# Side-chain swaps in a nanobody designed against the toxin RelE

The starting design was a nanobody (VHH) modelled against the bacterial addiction module toxin RelE. Its CDR2 lay along a target helix bearing both acidic and nonpolar side chains, while CDR3 covered an adjoining hydrophobic patch.

Target sequence: MARYTIKYTSQFRKQLKTVKKRGKRFDKLEMVIDLLANDSLLPEEYRDHALTGNWVNHKECHIEPDWLLIYYKQDDVLVLTLVATGTHSDLF

Starting nanobody: QVQLVESGGGLVQPGGSLRLSCAASGFSISNHGVTWVRQAPGKGPEWIATITGTGLIRYDDSTKGRFTISRDNAKNTLYLQMTSLKPEDTALYYCAKLSFEALLKGRELKAYRGPGTQVTVSS

Folding the sequences together gives this model.
Amino acid sequence: MARYTIKYTSQFRKQLKTVKKRGKRFDKLEMVIDLLANDSLLPEEYRDHALTGNWVNHKECHIEPDWLLIYYKQDDVLVLTLVATGTHSDLF
Amino acid sequence: QVQLVESGGGLVQPGGSLRLSCAASGFSISNHGVTWVRQAPGKGPEWIATITGTGLIRYDDSTKGRFTISRDNAKNTLYLQMTSLKPEDTALYYCAKLSFEALLKGRELKAYRGPGTQVTVSS
Repeated sequence: MARYTIKYTSQFRKQLKTVKKRGKRFDKLEMVIDLLANDSLLPEEYRDHALTGNWVNHKECHIEPDWLLIYYKQDDVLVLTLVATGTHSDLF
Repeated sequence: QVQLVESGGGLVQPGGSLRLSCAASGFSISNHGVTWVRQAPGKGPEWIATITGTGLIRYDDSTKGRFTISRDNAKNTLYLQMTSLKPEDTALYYCAKLSFEALLKGRELKAYRGPGTQVTVSS
């Protein structure tokens, strides 16, 4: 059982379908989620960083150079929420 | 349908070595990521290592250099080779798999794990 309980938004689920139609491999996403859900630091190549503006209190990482995951963690209740995924153009 | 079964645990002295196995069924490890996790009594789960279907590997820093994940696709089995074992490595070790494919079918996200194998490091 992972340290964080994983939740997701309806937006994430819809965008996941789009990502699948583009032929993306879900095992890459699964690895990133495993790292995040077990409170591990993401390797530097995933470019994990905090977002600002309309995405304040959210973080972004790069599953691939143009495949992004937007998420947030609630440390007090140990919940990882998957908010959005897709290309930079899809999300911004 | 999806099953993960661990073996190879036991009692070992500090500095010793063990190789754990995770036999998978109901899916192919060559197409999915699988993760080793450990949990000591009274503590939360601790991620150790993940290998993807394409063979990309990541390790947690705390065991880096001492633990090695590998797999045998023909046997559909993962391995965790542990060396230089310390008392703080004492824990229940299990393998786990997330399935995002369920979300595409209108189902909830599923997480699978095995019952685990006990590793005890004591003099």

All structures and binding effects were computed, and none was measured. Residues are numbered sequentially along each chain, without an antibody numbering scheme.

Initially, binder Thr52, Leu56 and Arg58 gathered around target Met31, and binder Phe100 sat among target residues including Phe12, Leu16, Phe26 and Ile33. Each candidate was compared with the parent sequence, meaning the best design at that point.

## CDR3 and the helix-facing loops

Predicted engagement of the target by the L103I+K110Y candidate intensified, and both swaps were carried forward. Binder residue 103 moved from target Tyr8 and Leu16 to Ile6. Binder Lys110 had made no steady contact, whereas Tyr110 lay against target Met1, Ala2 and Asp34 and hydrogen-bonded to Asp34 and Asn38. This added surface may have helped, although neither swap was tested alone.

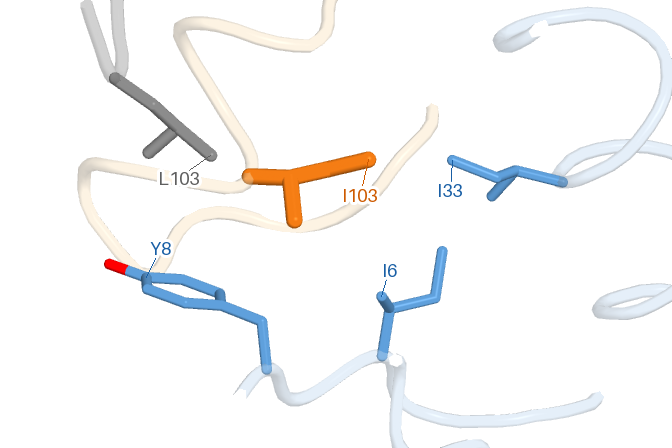
L103I near target Ile6, Tyr8 and Ile33 (blue), with the old side chain (gray) overlaid on the pose of the new one (orange). Each close-up shows one of several predicted models, with close polar atoms joined by dashes; the discussion ignores those that don't recur across predictions.

Following T52Y, the target was predicted to be bound better than by the parent sequence, and the swap was retained. In CDR2, Thr52 had touched target Asp27 and Met31. Tyrosine covered target Met31, Asp34 and Leu35 and hydrogen-bonded to Asp34. A ring tipped with a hydroxyl plausibly suited this helix, where nonpolar side chains lie beside a carboxylate.

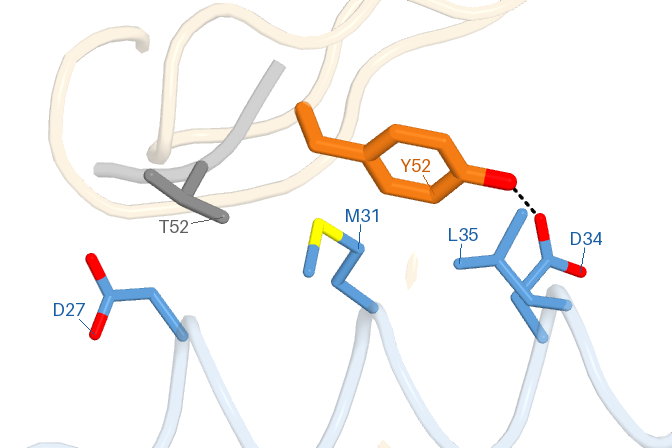
T52Y beside target Asp27, Met31, Asp34 and Leu35.

When binding was modelled for H32R+R58L, the result was a large loss relative to the parent sequence. In CDR1, Arg32 replaced histidine's hydrogen bond to target Glu30 with a salt bridge. In CDR2, Arg58 had by then formed a salt bridge with target Asp34 and reached Leu35, Asn38 and Ser40, but leucine kept only Leu35. Losing those polar contacts may have outweighed the new pairing, and binder Glu101 also came close to the like-charged target Glu30.

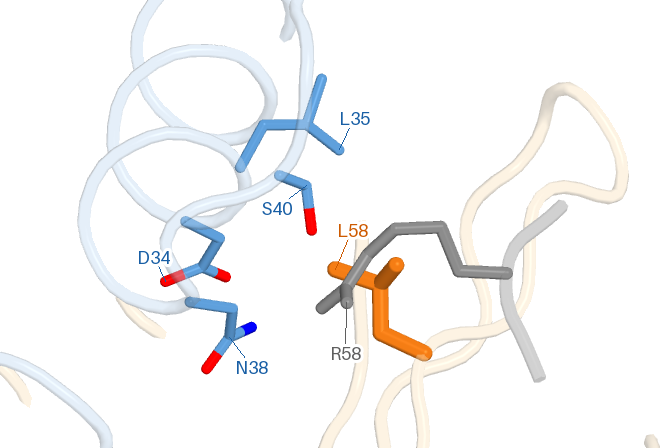
R58L beside target Asp34, Leu35, Asn38 and Ser40.

The modelled interface after F100L+L109P was plausibly more stable, and both CDR3 swaps entered the parent sequence. Binder Phe100 had contacted target Phe12, Leu16, Ile33 and Leu82. The smaller leucine settled on target Phe26 and Leu29, while binder Leu104 picked up target Phe12. Binder residue 109 left target Ile6 and Asp34 for Arg3. Repacking or stiffening of the loop by proline could have contributed, but the two were not separated.

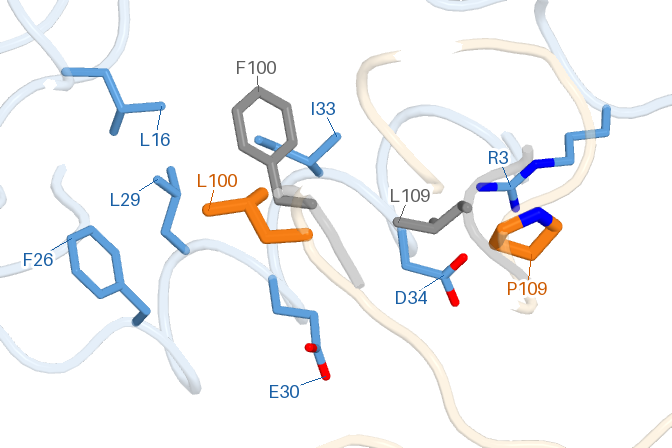
F100L+L109P among target Arg3, Leu16, Phe26, Leu29, Ile33 and Asp34.

For predicted binding, L104W was very harmful. In CDR3, Leu104 had rested on target Tyr8 and Phe12. Tryptophan kept target Tyr8, added a hydrogen bond to it through the binder backbone and reached Arg13 and Leu16, but left Phe12. The bulky indole may have fitted this patch poorly, though the contacts did not explain the size of the loss.

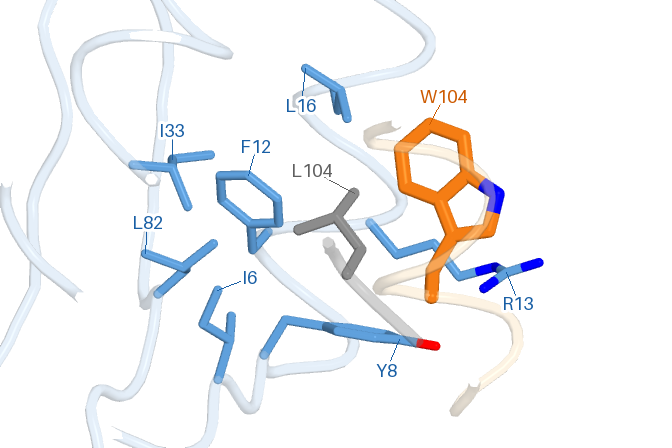
L104W among target Tyr8, Phe12, Arg13 and Leu16.

Computed engagement by the G33R+R58S candidate waned sharply, and the pose shifted. In CDR1, Arg33 traded glycine's backbone hydrogen bond to target Glu30 for a salt bridge with Asp34, but approached the positive target Arg3. Binder Ser58 lacked arginine's bridge to target Asp34 and only grazed Met1, while binder Tyr52 lost its packing against target Asp34 and Leu35. Relocating the charge apparently could not replace the CDR2 arrangement.

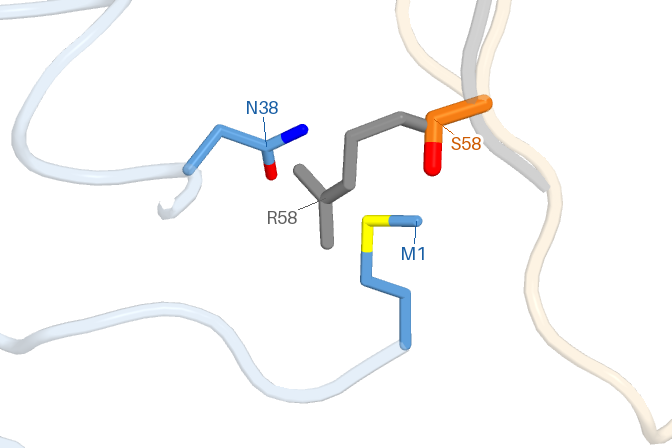
R58S near target Met1 and Asn38, with the previous binder overlaid on the new pose.

## The hydrophobic patch and the interface edges

Following I57A+I103L, the target was expected to be bound about as well as by the parent sequence, which stayed in place. Neither isoleucine nor alanine at CDR2 position 57 made steady contact. At binder position 103, leucine touched target Ile6 in place of Ile33, exchanging one aliphatic contact for another, consistent with the similar outcome.

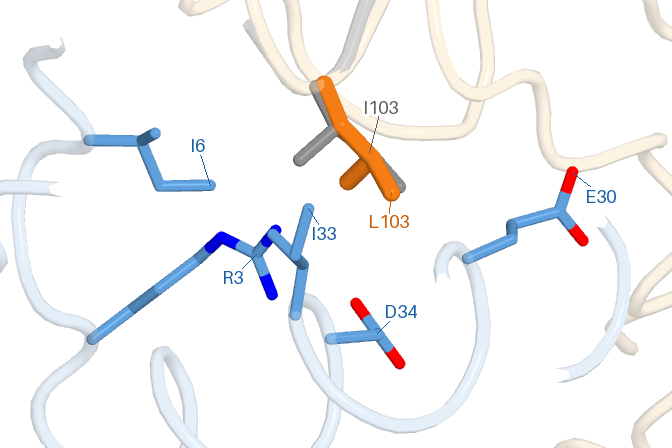
I103L near target Arg3, Ile6, Glu30, Ile33 and Asp34.

Binding computed for T54S+R107F showed a loss relative to the parent sequence. In CDR2, Thr54 had leaned on target Lys28 and Met31, whereas serine, a methyl group shorter, only brushed Met31. In CDR3, Arg107 had hydrogen-bonded to target Thr5 and, through its backbone, to target Arg3. Phenylalanine held neither partner. Either swap could have caused the decline.

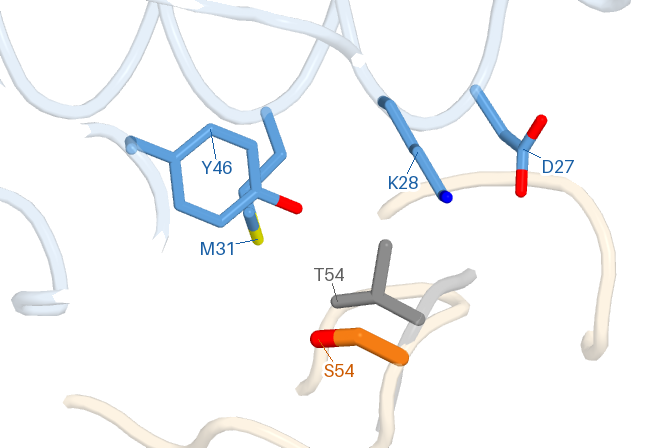
T54S beside target Asp27, Lys28, Met31 and Tyr46.

After I103Y+G106T, the predicted interface was plausibly less stable. Binder residue 103 moved from target Ile33 to Ile6, and binder Thr106 lost glycine's faint contact with that same Ile6. Binder Leu100 and Leu104 also parted from target Phe26 and Phe12, respectively. The larger ring or the loss of glycine's flexibility may have disturbed CDR3.

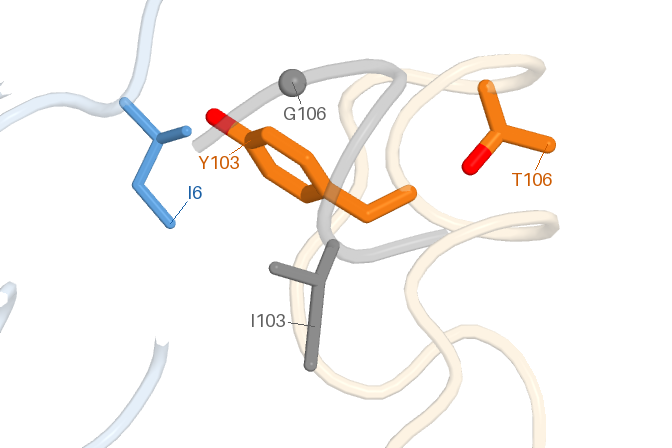
I103Y+G106T near target Ile6, with the previous binder overlaid on the new pose.

L100G was harmful to predicted binding. Removing this CDR3 side chain ended its packing against target Phe26 and Leu29, and glycine offered only a backbone hydrogen bond to Glu30. Binder Leu104 shifted from target Phe12 to Phe26, and binder Pro109 left target Arg3. The patch appeared to need a nonpolar side chain at this position.

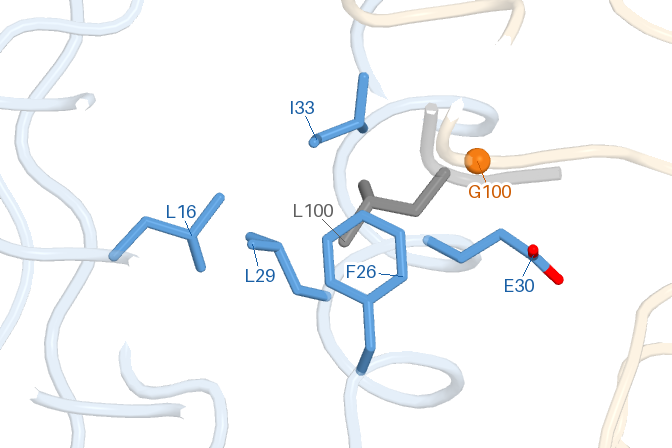
L100G among target Leu16, Phe26, Leu29, Glu30 and Ile33.

## The acidic helix and its nonpolar surroundings

Modelled engagement by the L98R+P109W candidate waned greatly. In CDR3, Leu98 had lain against target Glu30 and Asp34, and arginine replaced that packing with a salt bridge to Asp34. Binder Trp109 found no steady partner where proline had met target Arg3. Binder Gly33 also lost its hydrogen bond to target Glu30. A complementary charge was evidently insufficient to offset these changes.

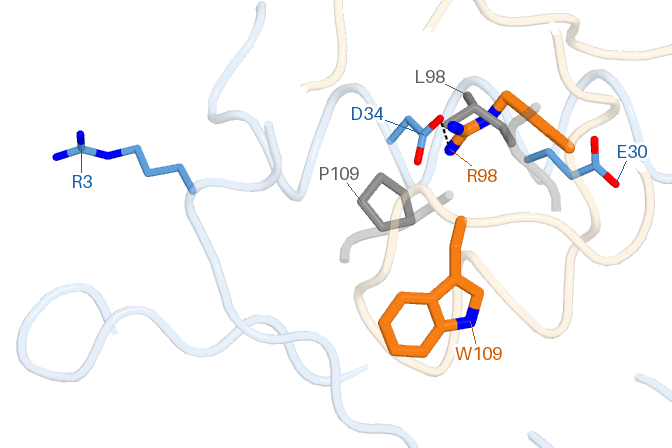
L98R+P109W near target Arg3, Glu30 and Asp34.

Following G33R+L104M, the target was predicted to be bound worse than by the parent sequence. Binder Arg33 replaced glycine's backbone hydrogen bond to target Glu30 with a salt bridge. Binder Met104 abandoned leucine's site on target Tyr8 and Phe12 for Leu16, Lys17, Lys20 and Phe26. Because the whole pose differed, these contacts could not assign the loss to either swap.

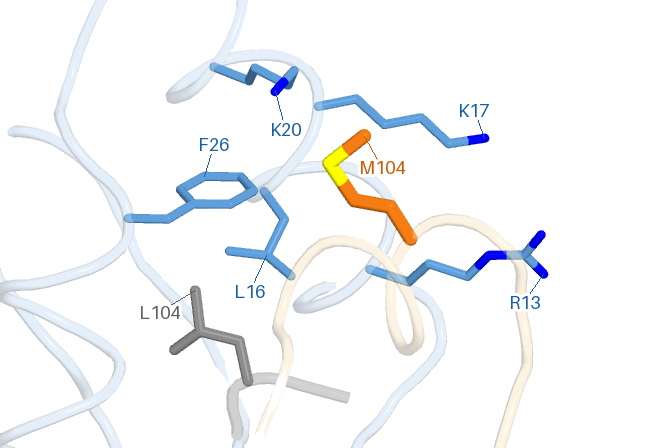
L104M near target Arg13, Leu16, Lys17, Lys20 and Phe26, with the previous binder overlaid on the new pose.

For R58N+I103V, predicted binding fell below that of the parent sequence. Binder Asn58 kept contact with target Leu35 and hydrogen-bonded to Ser40, but its neutral amide could not reproduce the salt bridge with Asp34. Binder Val103 touched target Ile6 instead of Ile33. The missing charge was a plausible cause, shared with the leucine and serine swaps at position 58, although each came with a second change.

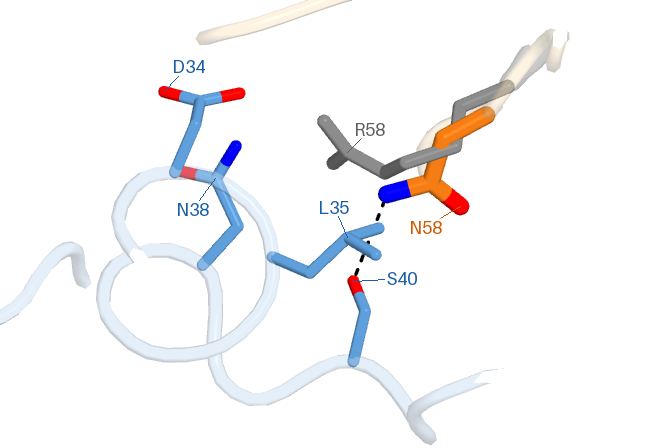
R58N beside target Asp34, Leu35, Asn38 and Ser40.

The computed interface after T54D+R107G was plausibly much less stable. Binder Asp54 only skimmed target Met31 and Tyr46, giving up threonine's packing on Lys28 and Met31 and bringing negative charge toward an acidic helix. Binder Gly107 lost the hydrogen bonds to target Arg3 and Thr5. Binder His32 and Gly33 also released target Glu30, suggesting that the disturbance spread to CDR1.

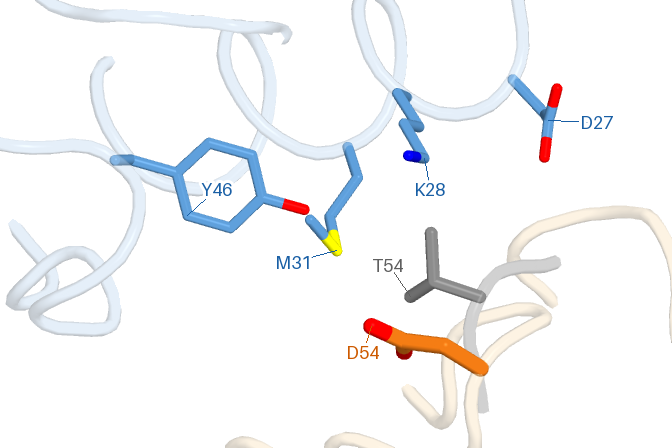
T54D beside target Asp27, Lys28, Met31 and Tyr46.

For modelled binding, N31Y+L104F was harmful. In CDR1, Asn31 had scarcely reached target Asp27, whereas tyrosine rested on Arg25. Binder Phe104 kept target Tyr8 and Phe12 and added Leu16, Ile33 and Leu82, although binder Pro109 lost target Arg3. Contacts mostly expanded, so they did not readily explain the outcome.

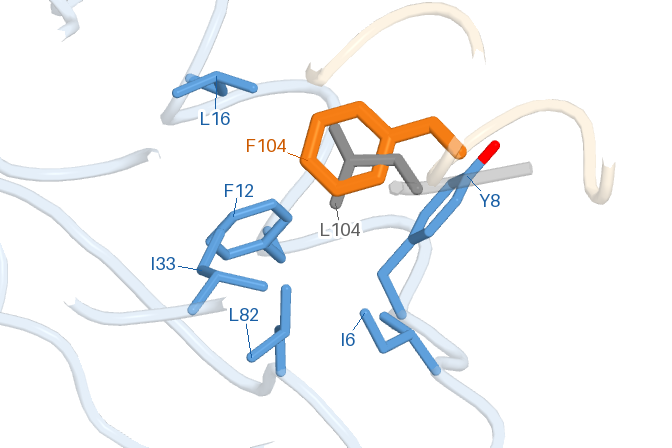
L104F among target Tyr8, Phe12, Leu16, Ile33 and Leu82.

Predicted engagement by the Y52H candidate waned steeply. Binder His52 still lay against target Met31 and Asp34, but lacked tyrosine's contact with Leu35 and its hydrogen bond to Asp34. Together with the threonine comparison, this single swap suggested that the site favored the reach of tyrosine's ring and hydroxyl.

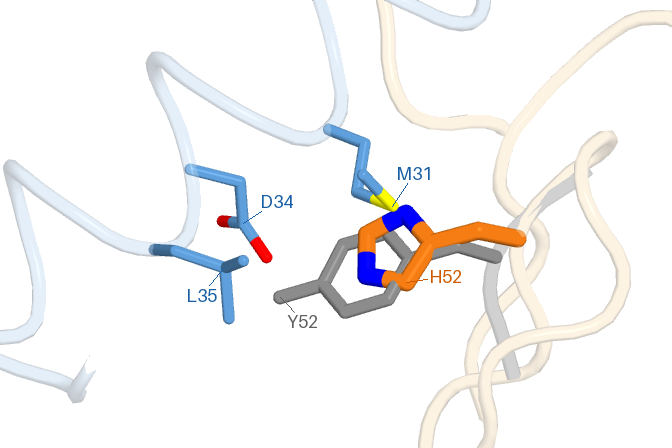
Y52H beside target Met31, Asp34 and Leu35.

Following L98P, the target was expected to be bound far worse than by the parent sequence. Binder Leu98 had contacted target Glu30 and Asp34, but the proline candidate could not be placed reliably, so its contacts were unknown. Proline restricts the backbone and lacks an amide hydrogen, which may have distorted the base of CDR3.

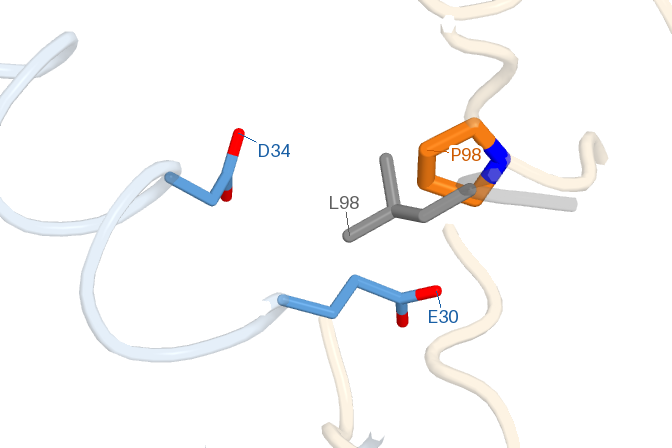
L98P near target Glu30 and Asp34, with the candidate overlaid on the earlier design's pose.

## The whole interface

The highest-ranked design carried T52Y+F100L+L103I+L109P+K110Y. Its predicted binding was far better than that of the starting design, and its interface was modelled with moderate confidence.

Final nanobody: QVQLVESGGGLVQPGGSLRLSCAASGFSISNHGVTWVRQAPGKGPEWIATIYGTGLIRYDDSTKGRFTISRDNAKNTLYLQMTSLKPEDTALYYCAKLSLEAILKGREPYAYRGPGTQVTVSS

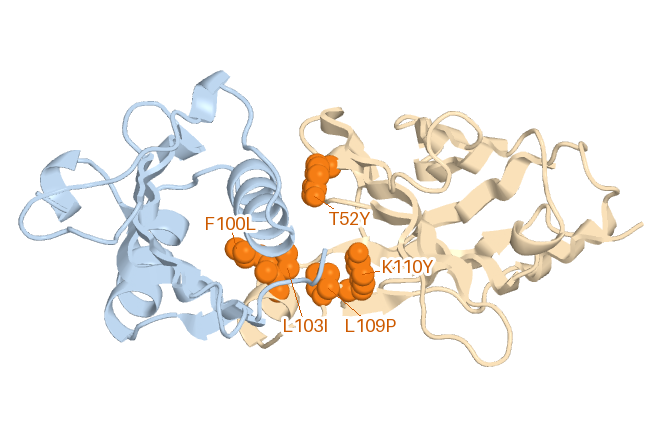
The final complex, with the target in pale blue, the binder in pale orange and side chains that differ from the start as orange spheres.

Along the target helix, the predictions favored combining nonpolar packing with polar partners for its acids. Binder Tyr52, covering target Met31 and Leu35 while bonding to Asp34, had the clearest support. Paired swaps suggested also keeping binder Arg58 for target Asp34, Gly33 and His32 for target Glu30, Thr54 for target Met31, and Leu98 against both acids.

On the hydrophobic patch, the predictions favored medium-sized aliphatic side chains: binder Leu100 against target Phe26 and Leu29, binder Leu104 against target Tyr8 and Phe12, and isoleucine or leucine at binder position 103. Binder Arg107 and Pro109 held the target's N-terminal segment, whereas Tyr110 was no longer among the main contacts.

Single swaps argued against histidine at binder position 52, proline at 98, glycine at 100 and tryptophan at 104. Paired swaps argued, less directly, against removing arginine from 58 or 107 or introducing it at 33 or 98. Extra bulk or a new salt bridge was generally disfavored when established contacts were lost along with it.